# A nanobody against a GLPGLI family protein

Greasy side chains gain from being buried, while charged ones pay for it unless they find a partner. The chosen site on this GLPGLI family protein from Lutibacter mixes both kinds across helices, strands and loops, so a nanobody must match it in chemistry as well as shape.

Target sequence: MRYLKTLLLISIVLITFISQSTYSQNINGQIVYSAEFNMDNSKSLSMDSDKLLYILSFSSNESIFKKQDVLVNENDKKLGLVTIFAGNGIFYSNVKANERINQKEYYGELFLVDYPLIKWELTQEEKIIGKYSCLKATAVKYFKNRKGITKEREVVAWYTTEIPVNFGPKEYDNLPGLILELQEGNLTFSALKIELNLDSLVINKPIEGKKVSSEEYENIVKKLTQDFMKKHQNN

Starting binder: QVQLQESGGGLVQAGGSLRLSCAASGSIIDFPVLGWYRQAPGKQRELVAVIYLRRTSYADSVKGRFTISRDNAKNTVYLQMDSLRPEDTAVYYCNAADALHYEDSYWGQGTQVTVSS

A model of the two together, with the target as the first chain:
Amino acid sequence: MRYLKTLLLISIVLITFISQSTYSQNINGQIVYSAEFNMDNSKSLSMDSDKLLYILSFSSNESIFKKQDVLVNENDKKLGLVTIFAGNGIFYSNVKANERINQKEYYGELFLVDYPLIKWELTQEEKIIGKYSCLKATAVKYFKNRKGITKEREVVAWYTTEIPVNFGPKEYDNLPGLILELQEGNLTFSALKIELNLDSLVINKPIEGKKVSSEEYENIVKKLTQDFMKKHQNN
Amino acid sequence: QVQLQESGGGLVQAGGSLRLSCAASGSIIDFPVLGWYRQAPGKQRELVAVIYLRRTSYADSVKGRFTISRDNAKNTVYLQMDSLRPEDTAVYYCNAADALHYEDSYWGQGTQVTVSS
């Protein structure tokens, strides 16, 4: 009787350990976001070309975020506010290698810009997005305006622990779940479609471009912009 | 700090033309995202045209009829409006924004455009 109970307990413990090992399998998938930009802080909307689709492809350790290729009609090539302020760049993250890279182009030159890890304030606020229970996290980003005055940009993310990866739109990673909704000031990303367990998912790290810090990139952009604006009257 | 002032609005017959100007009180070289917006009665404000560096874009409703341009030496942005229609009736606003930090932007006061049938 005691040996049978002891063997059963050992078997239950062994089965539990085996089950824990299988739960450590890799997670992969893709999420399509709709991105919207509202230049007016009120709910004033431009509906023409200001709504674009972006795709995040992810595994347990890596992610890549970029504008969705399926939007290859003539309107996709147009300049719009989302294109200007969310960018056409590629964001790559590798948690294991501690890499966070934004490949972007400015004035015909490619750059590889390191982006810092986001420091989130986690909250207990909840809502449902699609079929997922989500938690709210907030962050504040600081920048200096043209006059050198420090400004704040509020960031709100809704993430689900039901998809336990650390990824989201743009530079916004490092939450204990997939971000399904993100608001960065006047720019909003909202989940439209989530697909998990994809065969043949490939994530290619961007390697082309001049390596710069985020601060170096901002200074380069400001200088090139000023030089362009001084030299040119029309497009 | 930059202050924007629109001018050139008014009453025009359908099929006519107007040229809007947006004069800045300071330099616009730091605000390369330059745009025209409009708000019709009872409607939301909408993007009409944007110019950023060498590129322009237009709302589908105005494409081929409106042209955005700038004169950086005069700190002025223009909207040439041709083949005007009654549905173009609105208050037109200009905006000048920084490309990196859109919070660093300025709006004009608006100018009324009225297109009679």
């Amino acid at each position: 009787m005691r040996y049978l109970k002891t063997l059963l307990l050992i078997s239950i413990v062994l089965i539990t350990f085996i089950s824990q090992s299988t739960y450590s399998q890799n997670i992969n998938g893709q999420i399509v976001y709709s991105a919207e930009f509202n230049m007016d802080n009120s709910k004033s909307l431009s509906m023409d070309s200001d709504k674009l689709l972006y795709i995040l492809s992810f595994s347990s350790n890596e992610s890549i975020f970029k504008k969705q290729d399926v939007l290859v009609n003539e309107n996709d090539k147009k300049l719009g506010l989302v294109t200007i302020f969310a960018g056409n760049g590629i964001f790559y993250s590798n948690v294991k290698a501690n890499e966070r890279i934004n490949q972007k182009e400015y004035y015909g030159e490619l750059f590889l810009v390191d982006y810092p890890l986001i420091k989130w304030e986690l909250t207990q606020e909840e809502k449902i997005i699609g079929k997922y229970s989500c938690l709210k996290a907030t962050a504040v980003k600081y920048f200096k305006n043209r006059k050198g005055i420090t400004k704040e940009r509020e960031v709100v993310a809704w993430y689900t622990t039901e998809i336990p990866v650390n990824f989201g739109p743009k530079e916004y990673d490092n939450l204990p779940g997939l971000i399904l909704e993100l608001q960065e000031g006047n720019l909003t990303f909202s989940a439209l479609k989530i697909e998990l367990n994809l065969d043949s998912l490939v994530i290619n790290k961007p390697i082309e471009g001049k390596k710069v810090s985020s601060e170096e990139y901002e200074n380069i952009v400001k200088k090139l912009t000023q030089d362009f604006m001084k030299k040119h009257q029309n497009n | 700090q930059v202050q924007l002032q629109e001018s050139g609005g008014g009453l025009v017959q359908a099929g006519g033309s107007l040229r809007l100007s947006c004069a800045a009180s300071g330099s616009i070289i730091d605000f390369p995202v330059l745009g025209w917006y409009r708000q019709a009665p009872g409607k939301q404000r909408e993007l009409v045209a944007v110019i950023y560096l060498r590129r322009t874009s237009y709302a589908d409703s105005v494409k081929g009829r409106f042209t955005i341009s700038r004169d950086n030496a005069k700190n002025t942005v223009y909207l040439q409006m041709d083949s005007l229609r009654p549905e173009d009736t609105a208050v037109y606003y200009c905006n000048a924004a920084d490309a990196l930090h859109y919070e660093d932007s300025y709006w004009g006061q608006g100018t009324q455009v009225t297109v009679s049938s």

All structures and outcomes here are model predictions, untested by experiment. Residues are numbered sequentially along each chain, without an antibody numbering scheme. Mutations always belong to the binder, and each variant is built on and compared with the incumbent, the best design so far.

## The CDR2 loop

The binder receives Y52→T, and the predicted outcome is a large decline in binding. The tyrosine rests against target L79 and I84, whereas the threonine variant yields no reliable bound structure. A short, branched side chain probably cannot replace the ring across these hydrophobic residues.

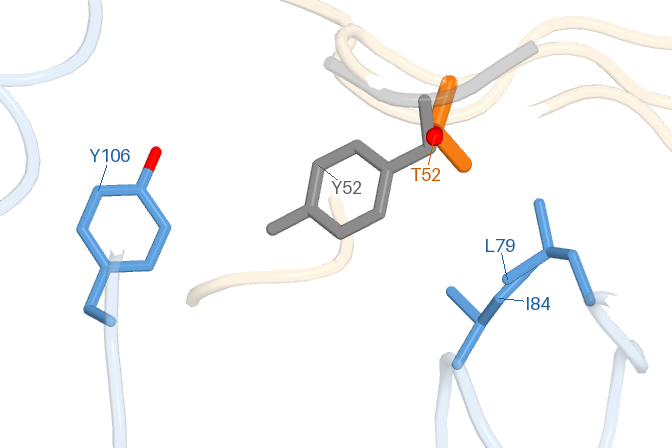
Y52→T beside target L79, I84 and Y106, with the old side chain gray, the new one orange and target residues blue. Only one of the repeated predictions is pictured each time, with dashes for its possible hydrogen bonds; the text counts only contacts that most of the models share.

Predicted binding strength for I51→V/R55→Q is about level with the incumbent. Valine loses the isoleucine's contact with target N235, and glutamine only grazes target L79, where arginine packed. Binder L47 meanwhile meets target L81. Either the weakened contacts matter little or this gain offsets them.

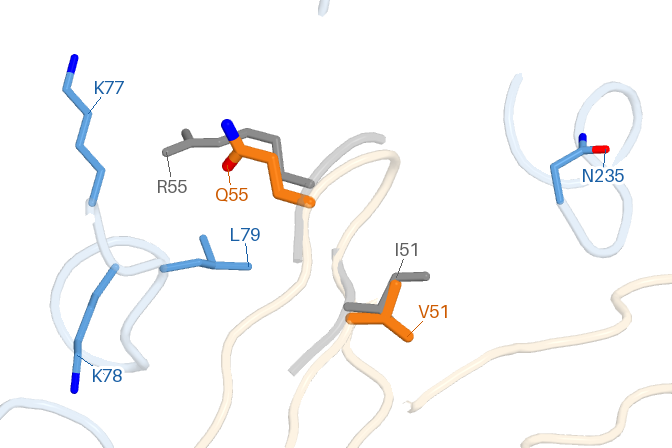
I51→V/R55→Q near target K77, K78, L79 and N235.

R55→T is roughly neutral for binding in the model. Threonine keeps the contact with target L79, and binder L47 again reaches target L81, while binder V50 and R54 lose target L79 and H232, respectively. Position 55 appears to need neither length nor positive charge.

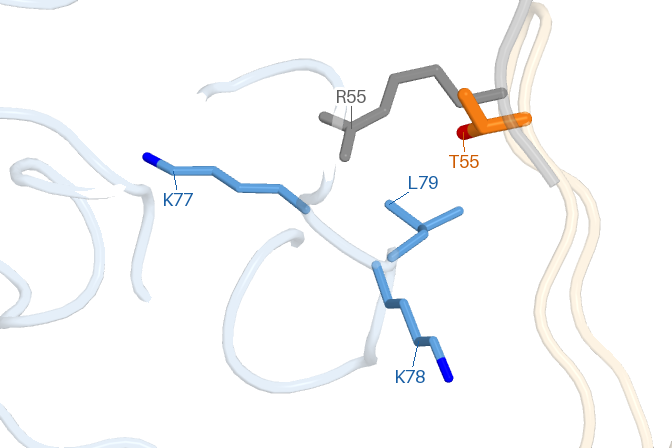
R55→T beside target K77, K78 and L79.

## CDR3 and the polar contacts

Against the incumbent, H101→V/E103→F/D104→S loses heavily on predicted affinity. In the incumbent, binder H101 and E103 both lie against target F143, with H101 hydrogen-bonding to target E218 and E103 forming a salt bridge with target R153. Binder D104 touches target N145 and bonds to the backbone of R146. The variant cannot be placed with confidence. Stripping so much polar chemistry plausibly unseats CDR3, though no single mutation can be blamed.

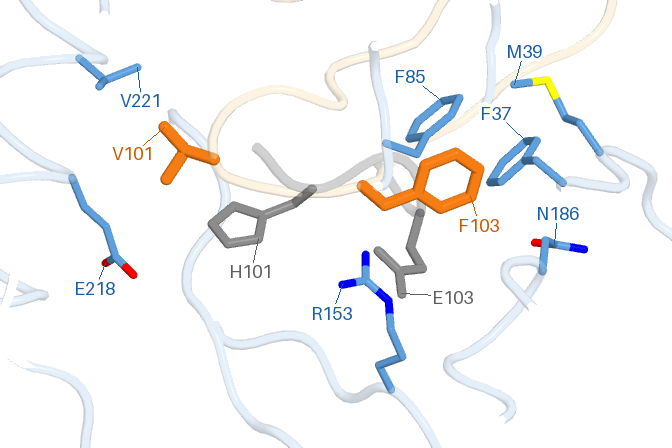
H101→V and E103→F amid target F37, M39, F85, R153, N186, E218 and V221.

With D30→T/R54→E/H101→I, the computed result is a decline. In CDR1, threonine trades the aspartate's salt bridge with target R146 for a hydrogen bond and loses target Q226. In CDR2, glutamate keeps target F228 but loses H232. Isoleucine still covers target F143 but cannot hydrogen-bond to E218. New bonds from binder D104 and Y106 apparently fail to repay these and other losses.

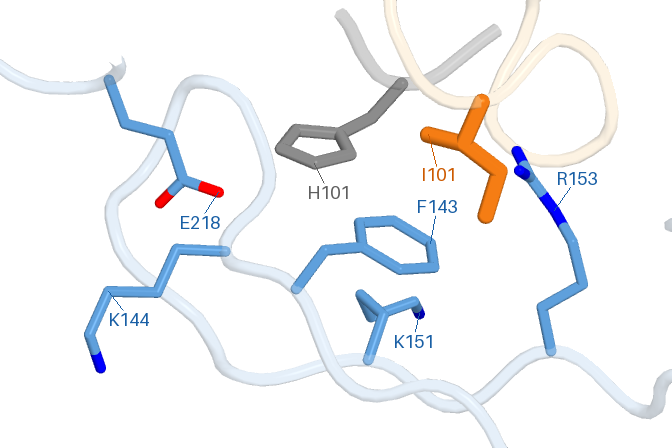
H101→I among target F143, K144, K151, R153 and E218.

Modelled binding for S57→Q/L100→F/D104→N seems on a par with the incumbent. Glutamine preserves the serine's hydrogen bond to the backbone of target L79. Phenylalanine adds target Y217 to the leucine's contacts with E218, V221 and K222, while asparagine stays against target N145 but drops the bond to R146. The salt bridge from binder D60 to target K78 also goes, so gains and losses may cancel.

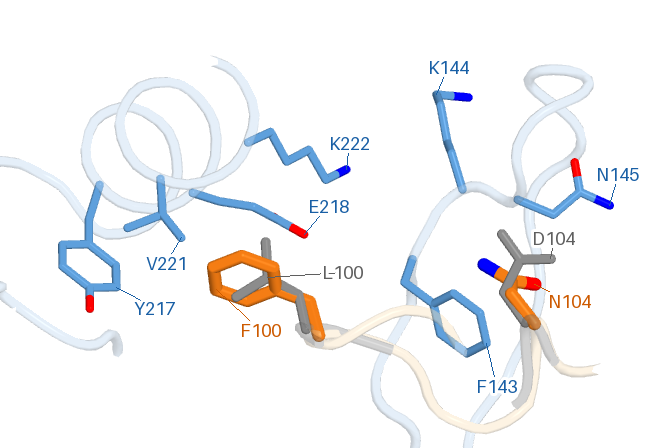
L100→F and D104→N with target F143, K144, N145, Y217, E218, V221 and K222.

## CDR1 and its surroundings

F31→L is predicted to favor binding, and the variant becomes the incumbent. Both side chains pack against target R146, but with leucine present, binder D104 also packs there and binder L47 meets target L81. The smaller, flexible side chain may let its neighbors settle more closely around the arginine.

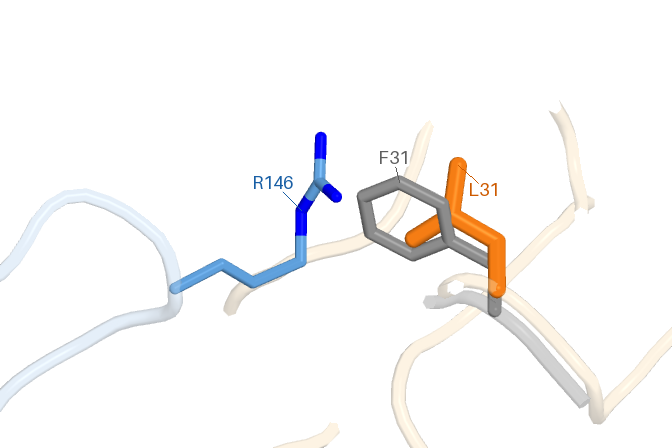
F31→L next to target R146.

Against this new incumbent, I29→Q/Y58→V/S105→T roughly ties on computed affinity. Glutamine retains target M229 and K230, exchanging contact with Q226 for a hydrogen bond to Q233. Binder positions 58 and 105 only brush the target before and after. Other contacts shift in both directions, and position 29 seems able to accept a polar residue.

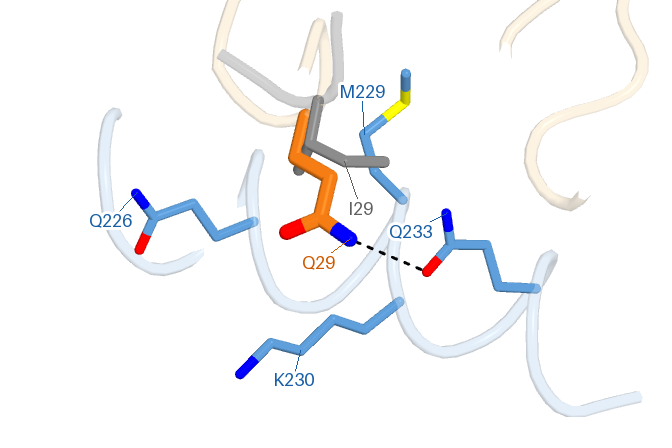
I29→Q beside target Q226, M229, K230 and Q233.

## The hydrophobic patches

The mutations V50→I/R55→E/Y102→W bring a predicted improvement, and all are carried forward. Isoleucine keeps target L79 and extends to L81. Glutamate also packs on target L79, though the arginine's bond to the backbone of K77 disappears. Tryptophan gives up the tyrosine's backbone hydrogen bonds and its contact with target R153, but adds M39 and L81 while retaining F37, F85 and N186. Fuller burial around target L81 is a plausible cause, and an acid may suit the nearby lysines, but the contributions cannot be separated.

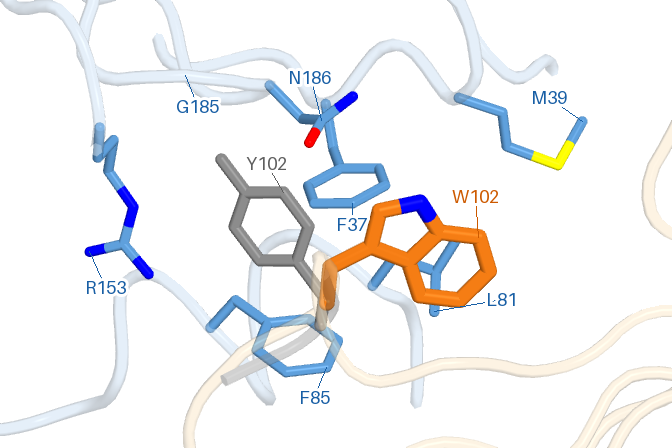
Y102→W among target F37, M39, L81, F85, R153, G185 and N186.

Binding for L31→F/L53→I is expected to be weaker than for the incumbent. Each new residue keeps its predecessor's partners: target R146 for position 31, and target Y107 and F228 for position 53. However, binder P32 loses target M229, and binder H101 loses its bond to target E218. The decline agrees with the earlier preference for leucine at 31, although the isoleucine may contribute.

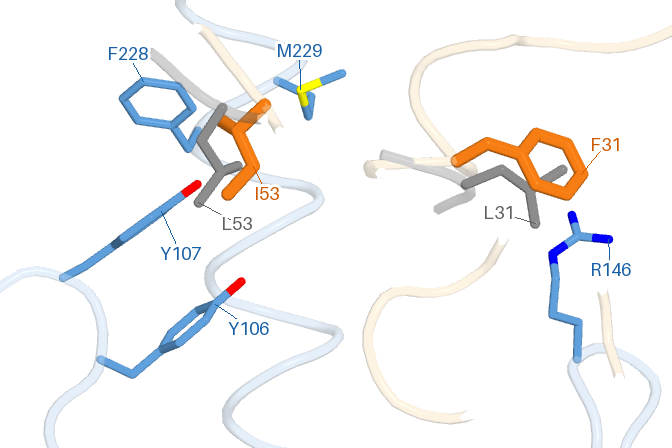
L31→F/L53→I with target Y106, Y107, R146, F228 and M229.

I29→L/I50→L makes little difference to modelled binding. Leucine at 29 holds target M229 and K230 but loses Q226, while leucine at 50 adds target G80 to L79 and L81. These isomers preserve size and hydrophobicity, which probably explains the tolerance.

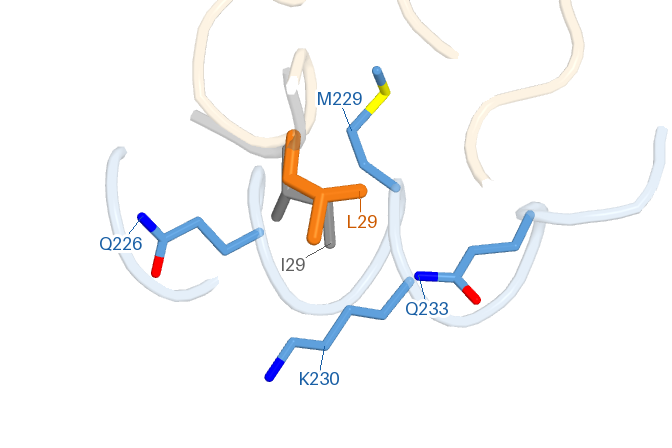
I29→L near target Q226, M229, K230 and Q233.

## Around the bases of the loops

D98→P approximately matches the incumbent on predicted affinity. Both residues make only glancing contact with target F85, at the start of CDR3. Binder H101 loses its bond to target E218 and binder D104 leaves target R146, suggesting that these contacts are not essential.

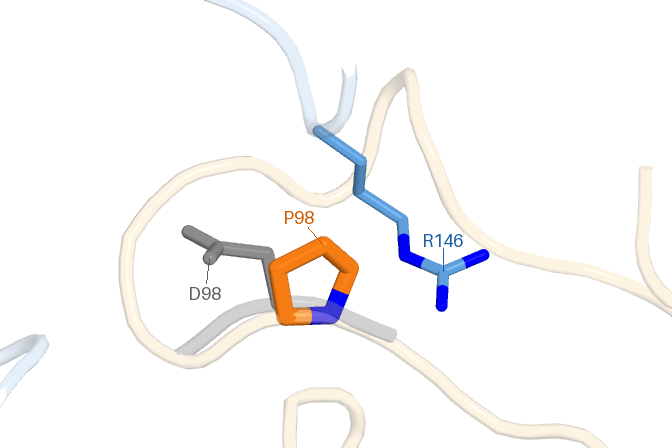
D98→P with target R146.

The binder takes I51→H/D98→G, and computed binding improves, making this the incumbent. Histidine packs against target N235, which isoleucine only skimmed, while glycine remains marginal to target F85. Framework residues D60 and R70 of the binder gain hydrogen bonds with target D48 and H232, and binder L53 shifts from target Y107 to Y106. A polar ring may suit the target's polar tail, and glycine may relax CDR3, but neither mutation is examined alone.

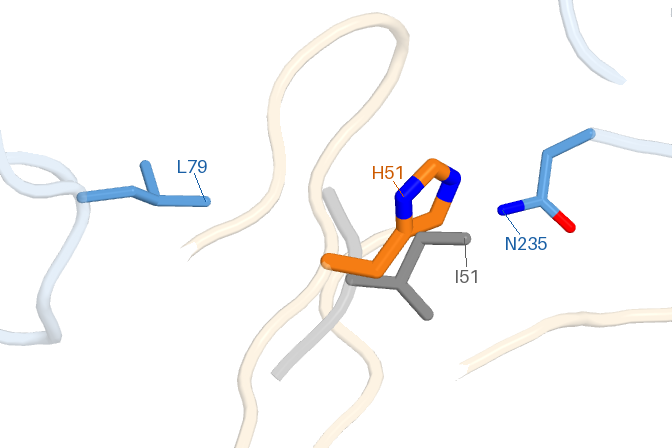
I51→H near target L79 and N235.

Predicted binding strength for V33→W is far below that of the incumbent. Valine in CDR1 touches target I84, and tryptophan adds G80 and L81. Yet binder I29, P32 and L47 lose target Q226, M229 and M47, respectively. The bulky ring probably wedges the surfaces apart, costing more than its new contacts return.

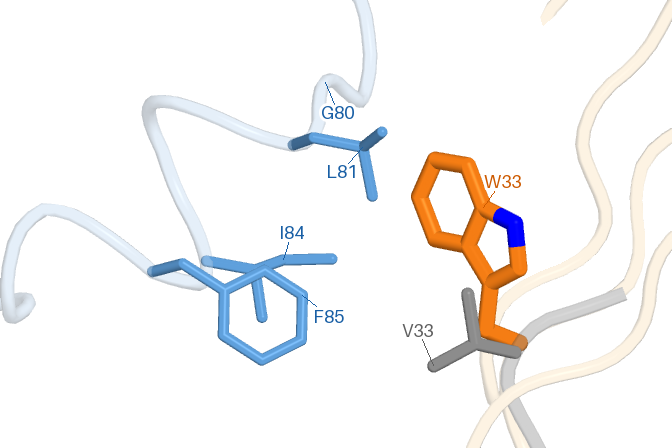
V33→W against target G80, L81, I84 and F85.

## What the target wants

The best design carries F31→L/V50→I/I51→H/R55→E/D98→G/Y102→W. It is predicted to bind far better than the starting nanobody, with a confidently modelled interface.

Final sequence: QVQLQESGGGLVQAGGSLRLSCAASGSIIDLPVLGWYRQAPGKQRELVAIHYLRETSYADSVKGRFTISRDNAKNTVYLQMDSLRPEDTAVYYCNAAGALHWEDSYWGQGTQVTVSS

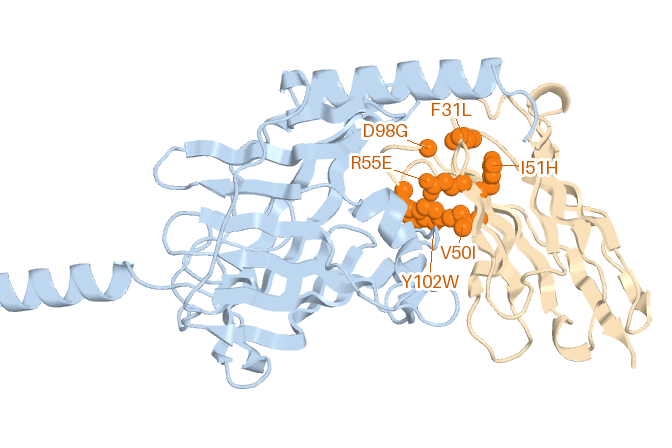
The final complex, with the target pale blue, the binder pale orange and side chains that differ from the start as orange spheres.

The predictions favor well-fitted hydrophobic cover of target L79, L81, I84 and F85. On the binder, this means tyrosine at 52, isoleucine or leucine at 50, a compact valine at 33, and an aromatic at 102, where tryptophan also reaches target F37 and M39. Leucine is preferred to phenylalanine at 31.

The favored designs also keep polar partners: binder D30 for target R146, E103 for target R153, and H101 beside target F143, although the evidence comes from combined mutations. Binder H51 with G98 is likewise supported only as a pair. Binder positions 29 and 55 accept varied side chains. The models argue against shrinking 52 to threonine, crowding 33 with tryptophan, or removing several polar contacts at once.